Designing a minibinder for a Corynebacterium casei protein

The target is the HD domain-containing protein from Corynebacterium casei.

Target sequence: MSDRHKDFIGIDDRRLLHVREVGRVCAELADSLFGWPESKSREMFILGFIHDVGYEYSSDQQQHEEIGGTILKPMGFKYAQEVYCHGNPEVTEMTHELLILNIADMSVNGSGQRVSFDQRLQDIENRYGVESSQYQNAVALTSKIESELERLGKTIPDLQLR

Starting binder sequence: SREEEIERLRRILARLAERSRRGSPERRRVARSLLRRLFRFLAELAEEDDDEEFAELVEEAEGFLDHVARMLDRAAR

All structures and binding outcomes here are computed predictions, not measurements.

In the first round, which way does E60Q/A75W move binding? Predicted binding deteriorates sharply. In the starting binder's third helix, Glu60 forms a salt bridge with target Arg24 and rests against target Phe45, while Ala75 touches target Met75. The variant cannot be placed reliably on the target. Lost charge or the bulky tryptophan could be responsible, and neither edit is kept.

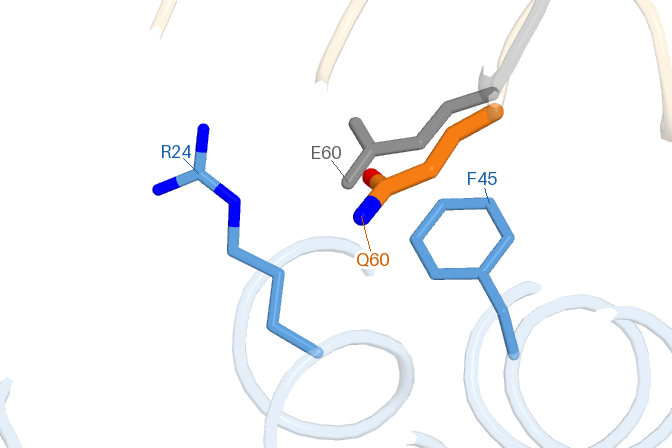
E60Q near target Arg24 and Phe45, with the old side chain gray, the new one orange and target residues blue. In every panel, a dashed line is a polar contact in that particular model; the description keeps to bonds found in a majority of the models.

Does the E60S variant bind more tightly than the starting design? No, it is predicted to bind far less tightly, with no dependable bound arrangement. Serine is short and neutral, so it cannot reproduce the salt bridge to target Arg24. Glutamine also lacks the charge, suggesting that binder position 60 needs an acidic side chain. Glu60 stays.

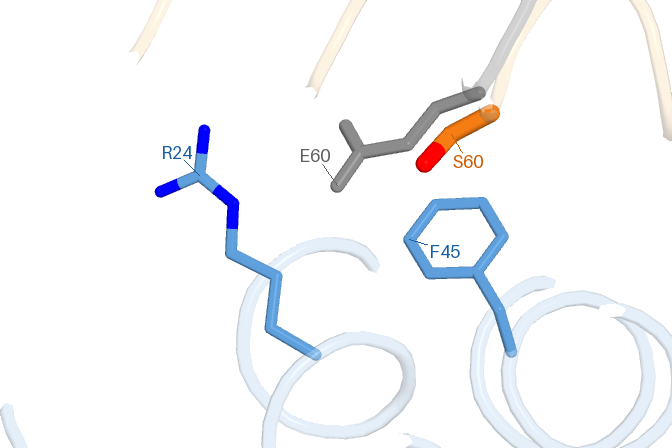
E60S beside target Arg24 and Phe45.

What is the verdict on R27W? Strongly detrimental to predicted binding. Arg27, in the binder's second helix, lies against target Met75, but with tryptophan no convincing complex emerges. A rigid ring system may fit poorly where a slender, positively charged chain sits, though no new contacts are available to confirm this. The edit is dropped.

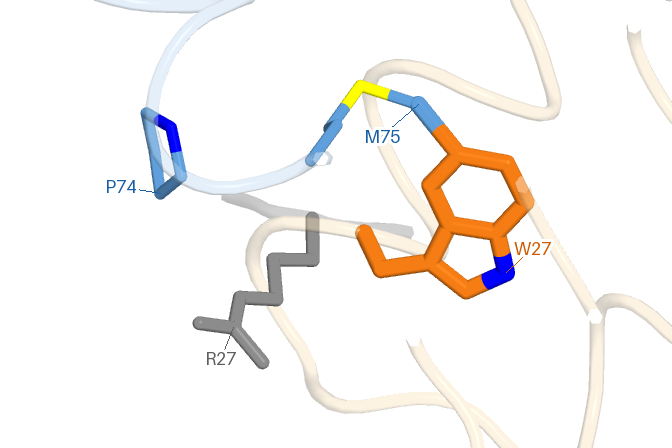
R27W beside target Pro74 and Met75.

How does binding change, if at all, with G63F? There is essentially no predicted change. Gly63, in the binder's third helix, only grazes target Ile46, whereas phenylalanine lies against target Arg42, Glu43 and Ile46. Touching more surface does not guarantee a gain, and the starting design remains the best design so far.

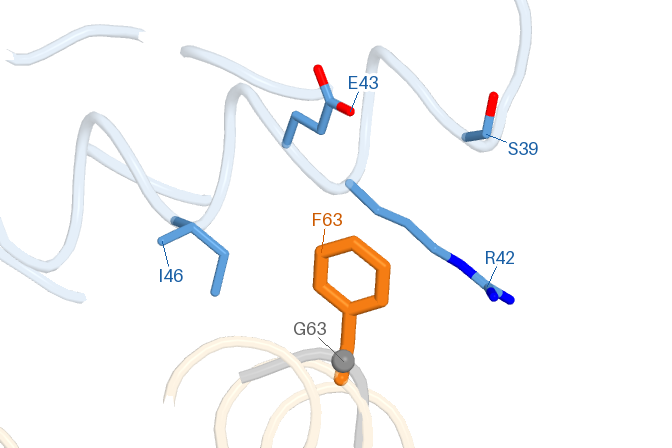
G63F with target Ser39, Arg42, Glu43 and Ile46.

Does R37L/A75P bind more tightly than the best design so far? No, it is expected to bind less tightly. Binder Arg37 forms salt bridges with target Asp52 and Glu56 and a hydrogen bond to the backbone of target Phe49. Leucine retains only its contact with target Ile11. Binder Pro75 loses the contact with target Met75 and may also disturb the helix. New salt bridges elsewhere apparently fail to compensate, and both edits are discarded.

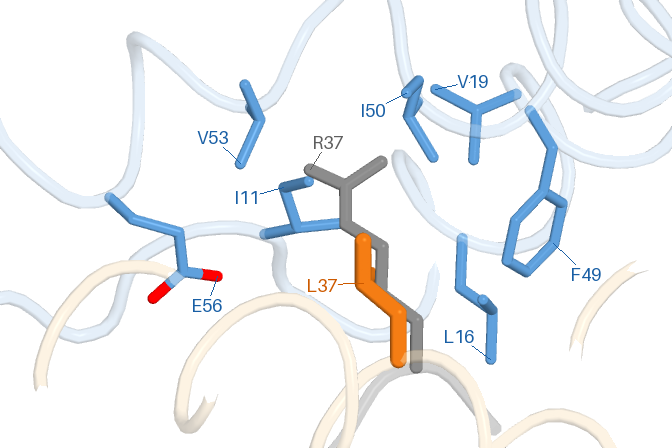
R37L among target residues including Ile11, Phe49, Val53 and Glu56.

What is the verdict on L57M? Beneficial, according to the prediction. Leu57, in the binder's third helix, presses against target Arg20, while methionine only brushes target Arg20 and Arg24. Its flexible, unbranched chain may fit more easily beside these arginines, but the contacts alone do not explain the gain. This becomes the best design so far.

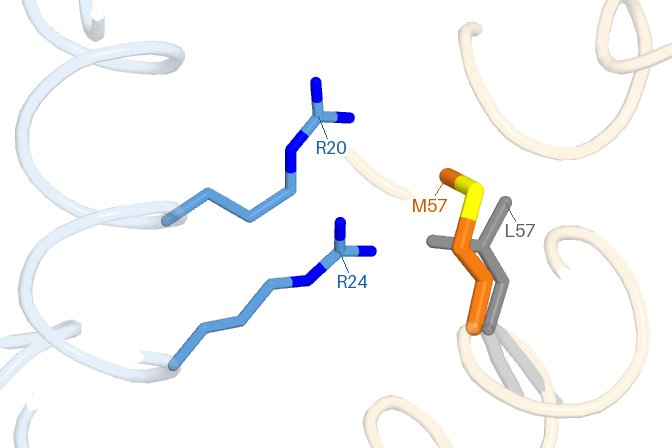
L57M beside target Arg20 and Arg24.

In which direction does L34H shift binding? Modelled binding falls steeply. Leu34, in the binder's second helix, makes a hydrophobic contact with target Ile50, and the histidine variant has no trustworthy placement. Burying a polar ring against this nonpolar surface is probably costly. Leu34 is retained.

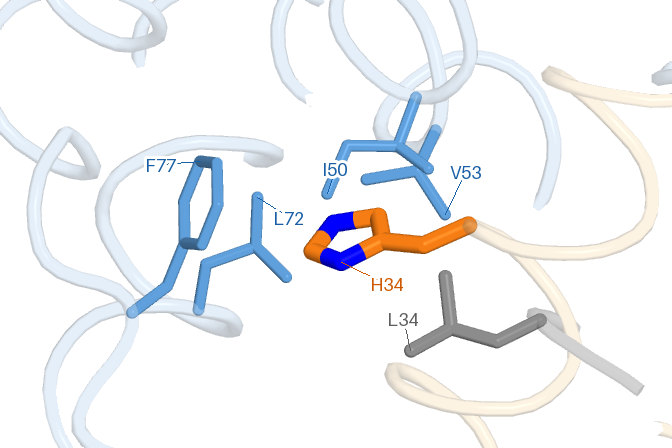
L34H laid onto the earlier design's pose, with target Ile50, Val53, Leu72 and Phe77.

Is R29S/E44I a tighter binder than the best design so far? Yes, it is predicted to be tighter. Binder Ser29 keeps the backbone hydrogen bond to target Tyr57 and trades arginine's packing there for further hydrogen bonding. Binder Glu44 by now only skims target Leu16 and Arg20, whereas isoleucine settles against Leu16, a natural hydrophobic match. Binder Glu53 also gains a salt bridge with target Arg20. Either edit could drive the improvement, and both are carried forward.

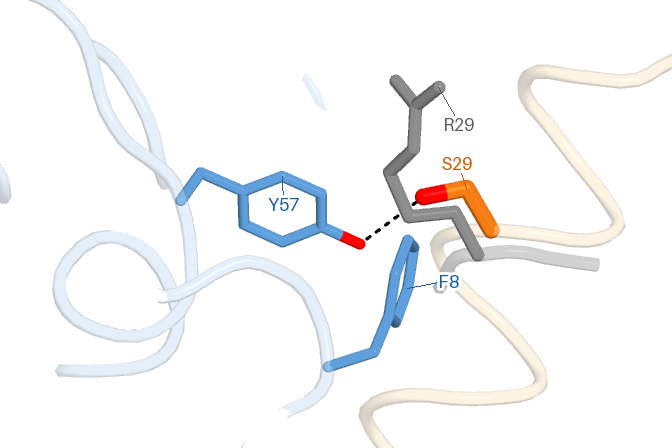
R29S beside target Phe8 and Tyr57.

How does F64V fare? The edit is detrimental to computed binding. Phe64, in the binder's third helix, covers target Ile46, Phe49 and Ile50. Valine touches target Phe45 and Phe49 but no longer reaches the isoleucines, so it seems too small for this hydrophobic patch. Phe64 stays.

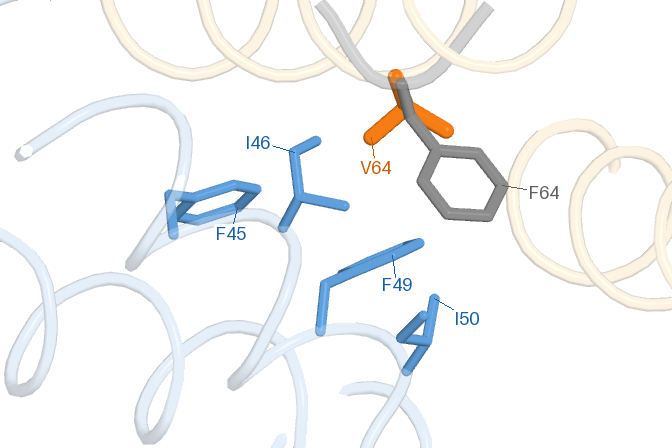
F64V with target Phe45, Ile46, Phe49 and Ile50.

Which way does binding go with L34A/H67R? It deteriorates greatly in the prediction, leaving the binder's position uncertain. Alanine may fall short of target Ile50, which binder Leu34 reaches. Arginine brings a charge to where binder His67 meets the nonpolar target residues Ile46 and Phe77. This round cannot separate the effects, and neither edit is kept.

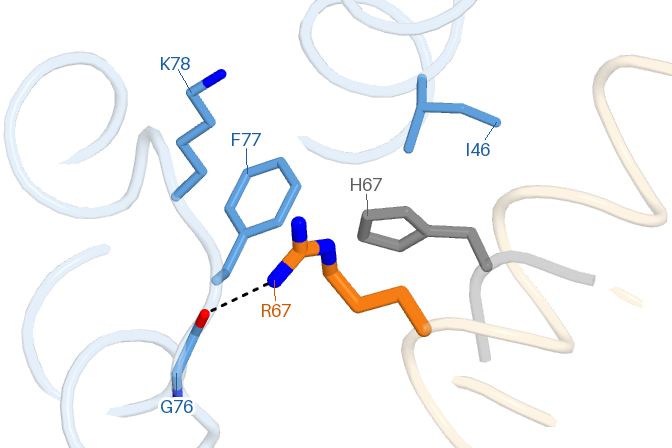
H67R with target Ile46, Gly76, Phe77 and Lys78.

Does H67L tighten binding relative to the best design so far? No, predicted binding is weaker. Leucine touches target Ile46 and Phe77 from the binder's third helix, just as histidine does. Elsewhere, binder Glu59 gains a salt bridge with target Arg42 but approaches the like charge of target Glu38. These contacts offer no clear explanation, though a flat ring may simply fit better. His67 is retained.

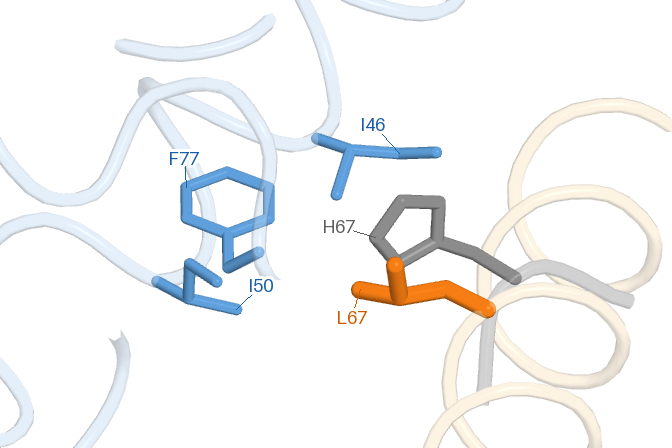
H67L beside target Ile46, Ile50 and Phe77.

What is the verdict on R27K/G63I? Beneficial for modelled binding. Binder Lys27 preserves arginine's positive charge and its contact with target Met75. Binder Ile63 rests against target Arg42 and Ile46, where glycine makes almost no contact. Filling that space may help, but phenylalanine brings no gain there, so side-chain shape or the lysine edit may matter. Both edits enter the best design so far.

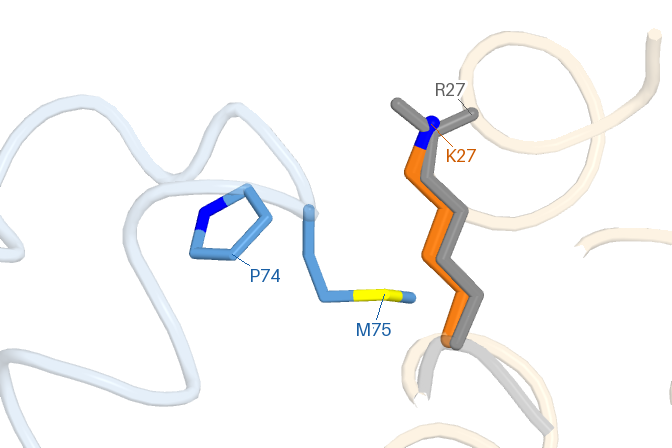
R27K beside target Pro74 and Met75.

What does S33A/M57F do to binding? Predicted binding deteriorates. Binder Ser33 hydrogen-bonds to target Glu56 and Tyr57, while alanine, lacking the hydroxyl, merely touches Tyr57. Binder Phe57 leans on target Arg20, as the less favorable leucine does in the starting design. Lost hydrogen bonds, crowding at that arginine or both could account for the decline. The pair is dropped.

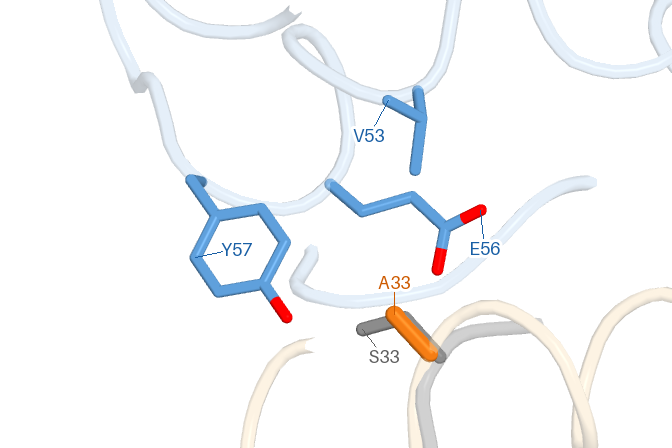
S33A with target Val53, Glu56 and Tyr57.

Does R37M/M71L bind more tightly than the best design so far? No, it is predicted to bind about as tightly. Binder Met37 gives up arginine's salt bridges and backbone hydrogen bond but nestles against target Ile11, Leu16 and Phe49. Binder Leu71 keeps the contact with target Met75 and adds target Phe77. Hydrophobic gains may offset the polar losses. Neither edit is adopted.

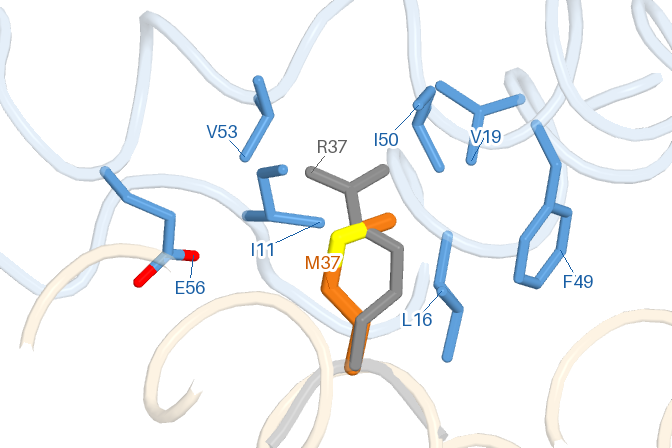
R37M among target residues including Ile11, Leu16, Phe49 and Glu56.

What is the verdict on S29E/F64A? Detrimental to expected binding. Binder Glu29 keeps the backbone hydrogen bond to target Tyr57 and reaches target Arg4 and His5, but loses serine's additional hydrogen bond. Binder Ala64 touches only target Phe49, giving up target Ile46 and Ile50. That echoes F64V, although the glutamate may also contribute. Both edits are set aside.

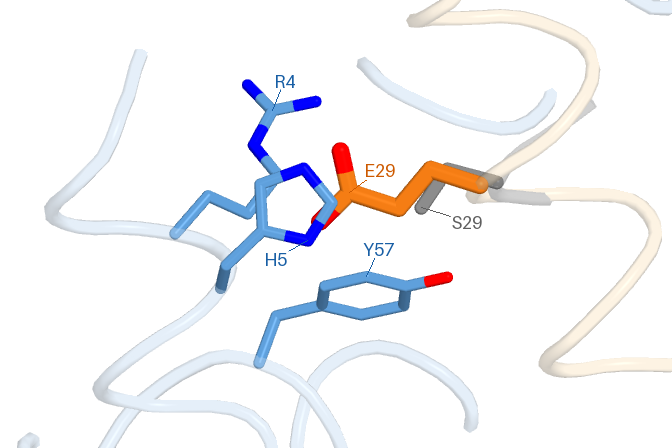
S29E beside target Arg4, His5 and Tyr57.

How does binding respond to L34H/F64N? Computed binding worsens drastically, and no credible complex is found. Binder Leu34 and Phe64 both contact target Ile50, and the edits bring polar groups to this hydrophobic surface. L34H alone causes a similarly large loss in an earlier round, so the asparagine's share is unknown. Neither is carried forward.

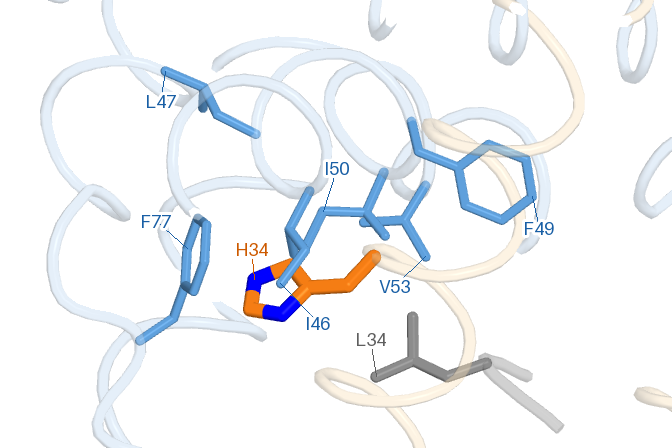
L34H laid onto the earlier design's pose, among target residues including Ile46, Phe49, Ile50 and Phe77.

Does S29L/E56Q hold the target more tightly than the best design so far? No, predicted binding is about the same. Binder Leu29 keeps the backbone hydrogen bond to target Tyr57 and replaces serine's other hydrogen bond with packing against target Met1 and Tyr57. Binder Gln56 still touches target Arg24 but loses glutamate's salt bridge. The edits may each matter little or may cancel out, and neither is kept.

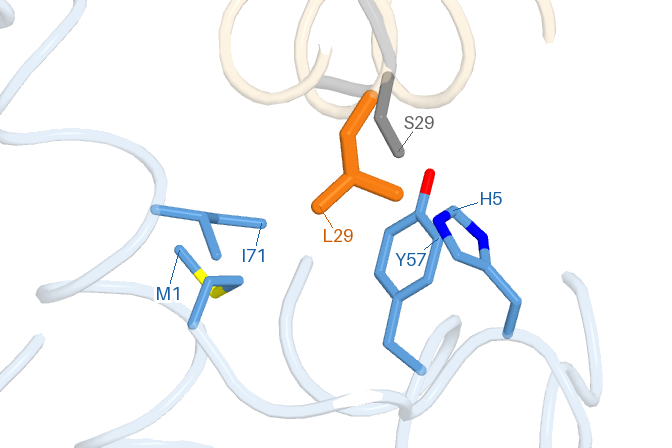
S29L with target Met1, His5, Tyr57 and Ile71.

The best design overall carries R27K/R29S/E44I/L57M/G63I. It is predicted to bind far better than the starting design, and its interface is modelled with confidence.

Final binder sequence: SREEEIERLRRILARLAERSRRGSPEKRSVARSLLRRLFRFLAILAEEDDDEEFAEMVEEAEIFLDHVARMLDRAAR

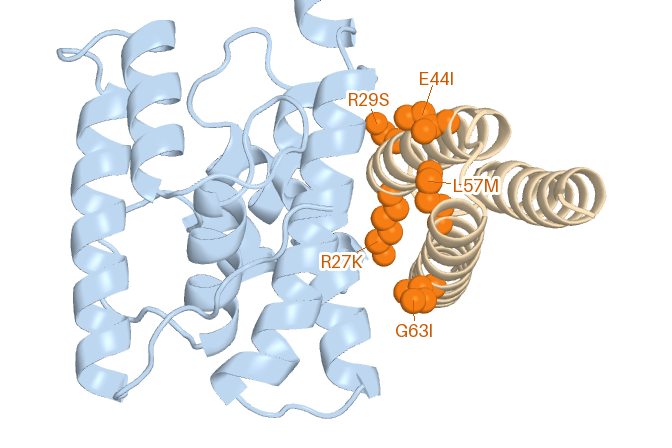
The whole final complex, with the target pale blue, the binder pale orange and side chains that differ from the start as orange spheres.

The predictions favor a binder whose second and third helices cover the target's hydrophobic patch at Ile46, Phe49, Ile50 and Phe77. On the binder, that means leucine at 34, a large aromatic side chain at 64, and histidine rather than leucine at 67. Binder Ile44 and Ile63 extend the nonpolar contact, though each arrives with a partner edit and cannot be credited alone.

Around that patch, the predictions favor an acidic residue at binder position 60, facing target Arg24, with flexible methionine nearby at 57. Binder position 27 suits a slender, positively charged chain against target Met75. Binder Ser29 and Ser33 supply hydrogen bonds to target Tyr57, and binder Arg37 pairs with target Asp52 and Glu56. Paired edits suggest some latitude at binder positions 29, 37, 56 and 71.

The binder changes most strongly disfavored in the predictions are histidine at 34, tryptophan at 27 and a short, neutral side chain at 60. Shrinking Phe64 is also best avoided. Tryptophan and proline at 75 and alanine at 33 deserve caution, although they are tested only alongside other edits.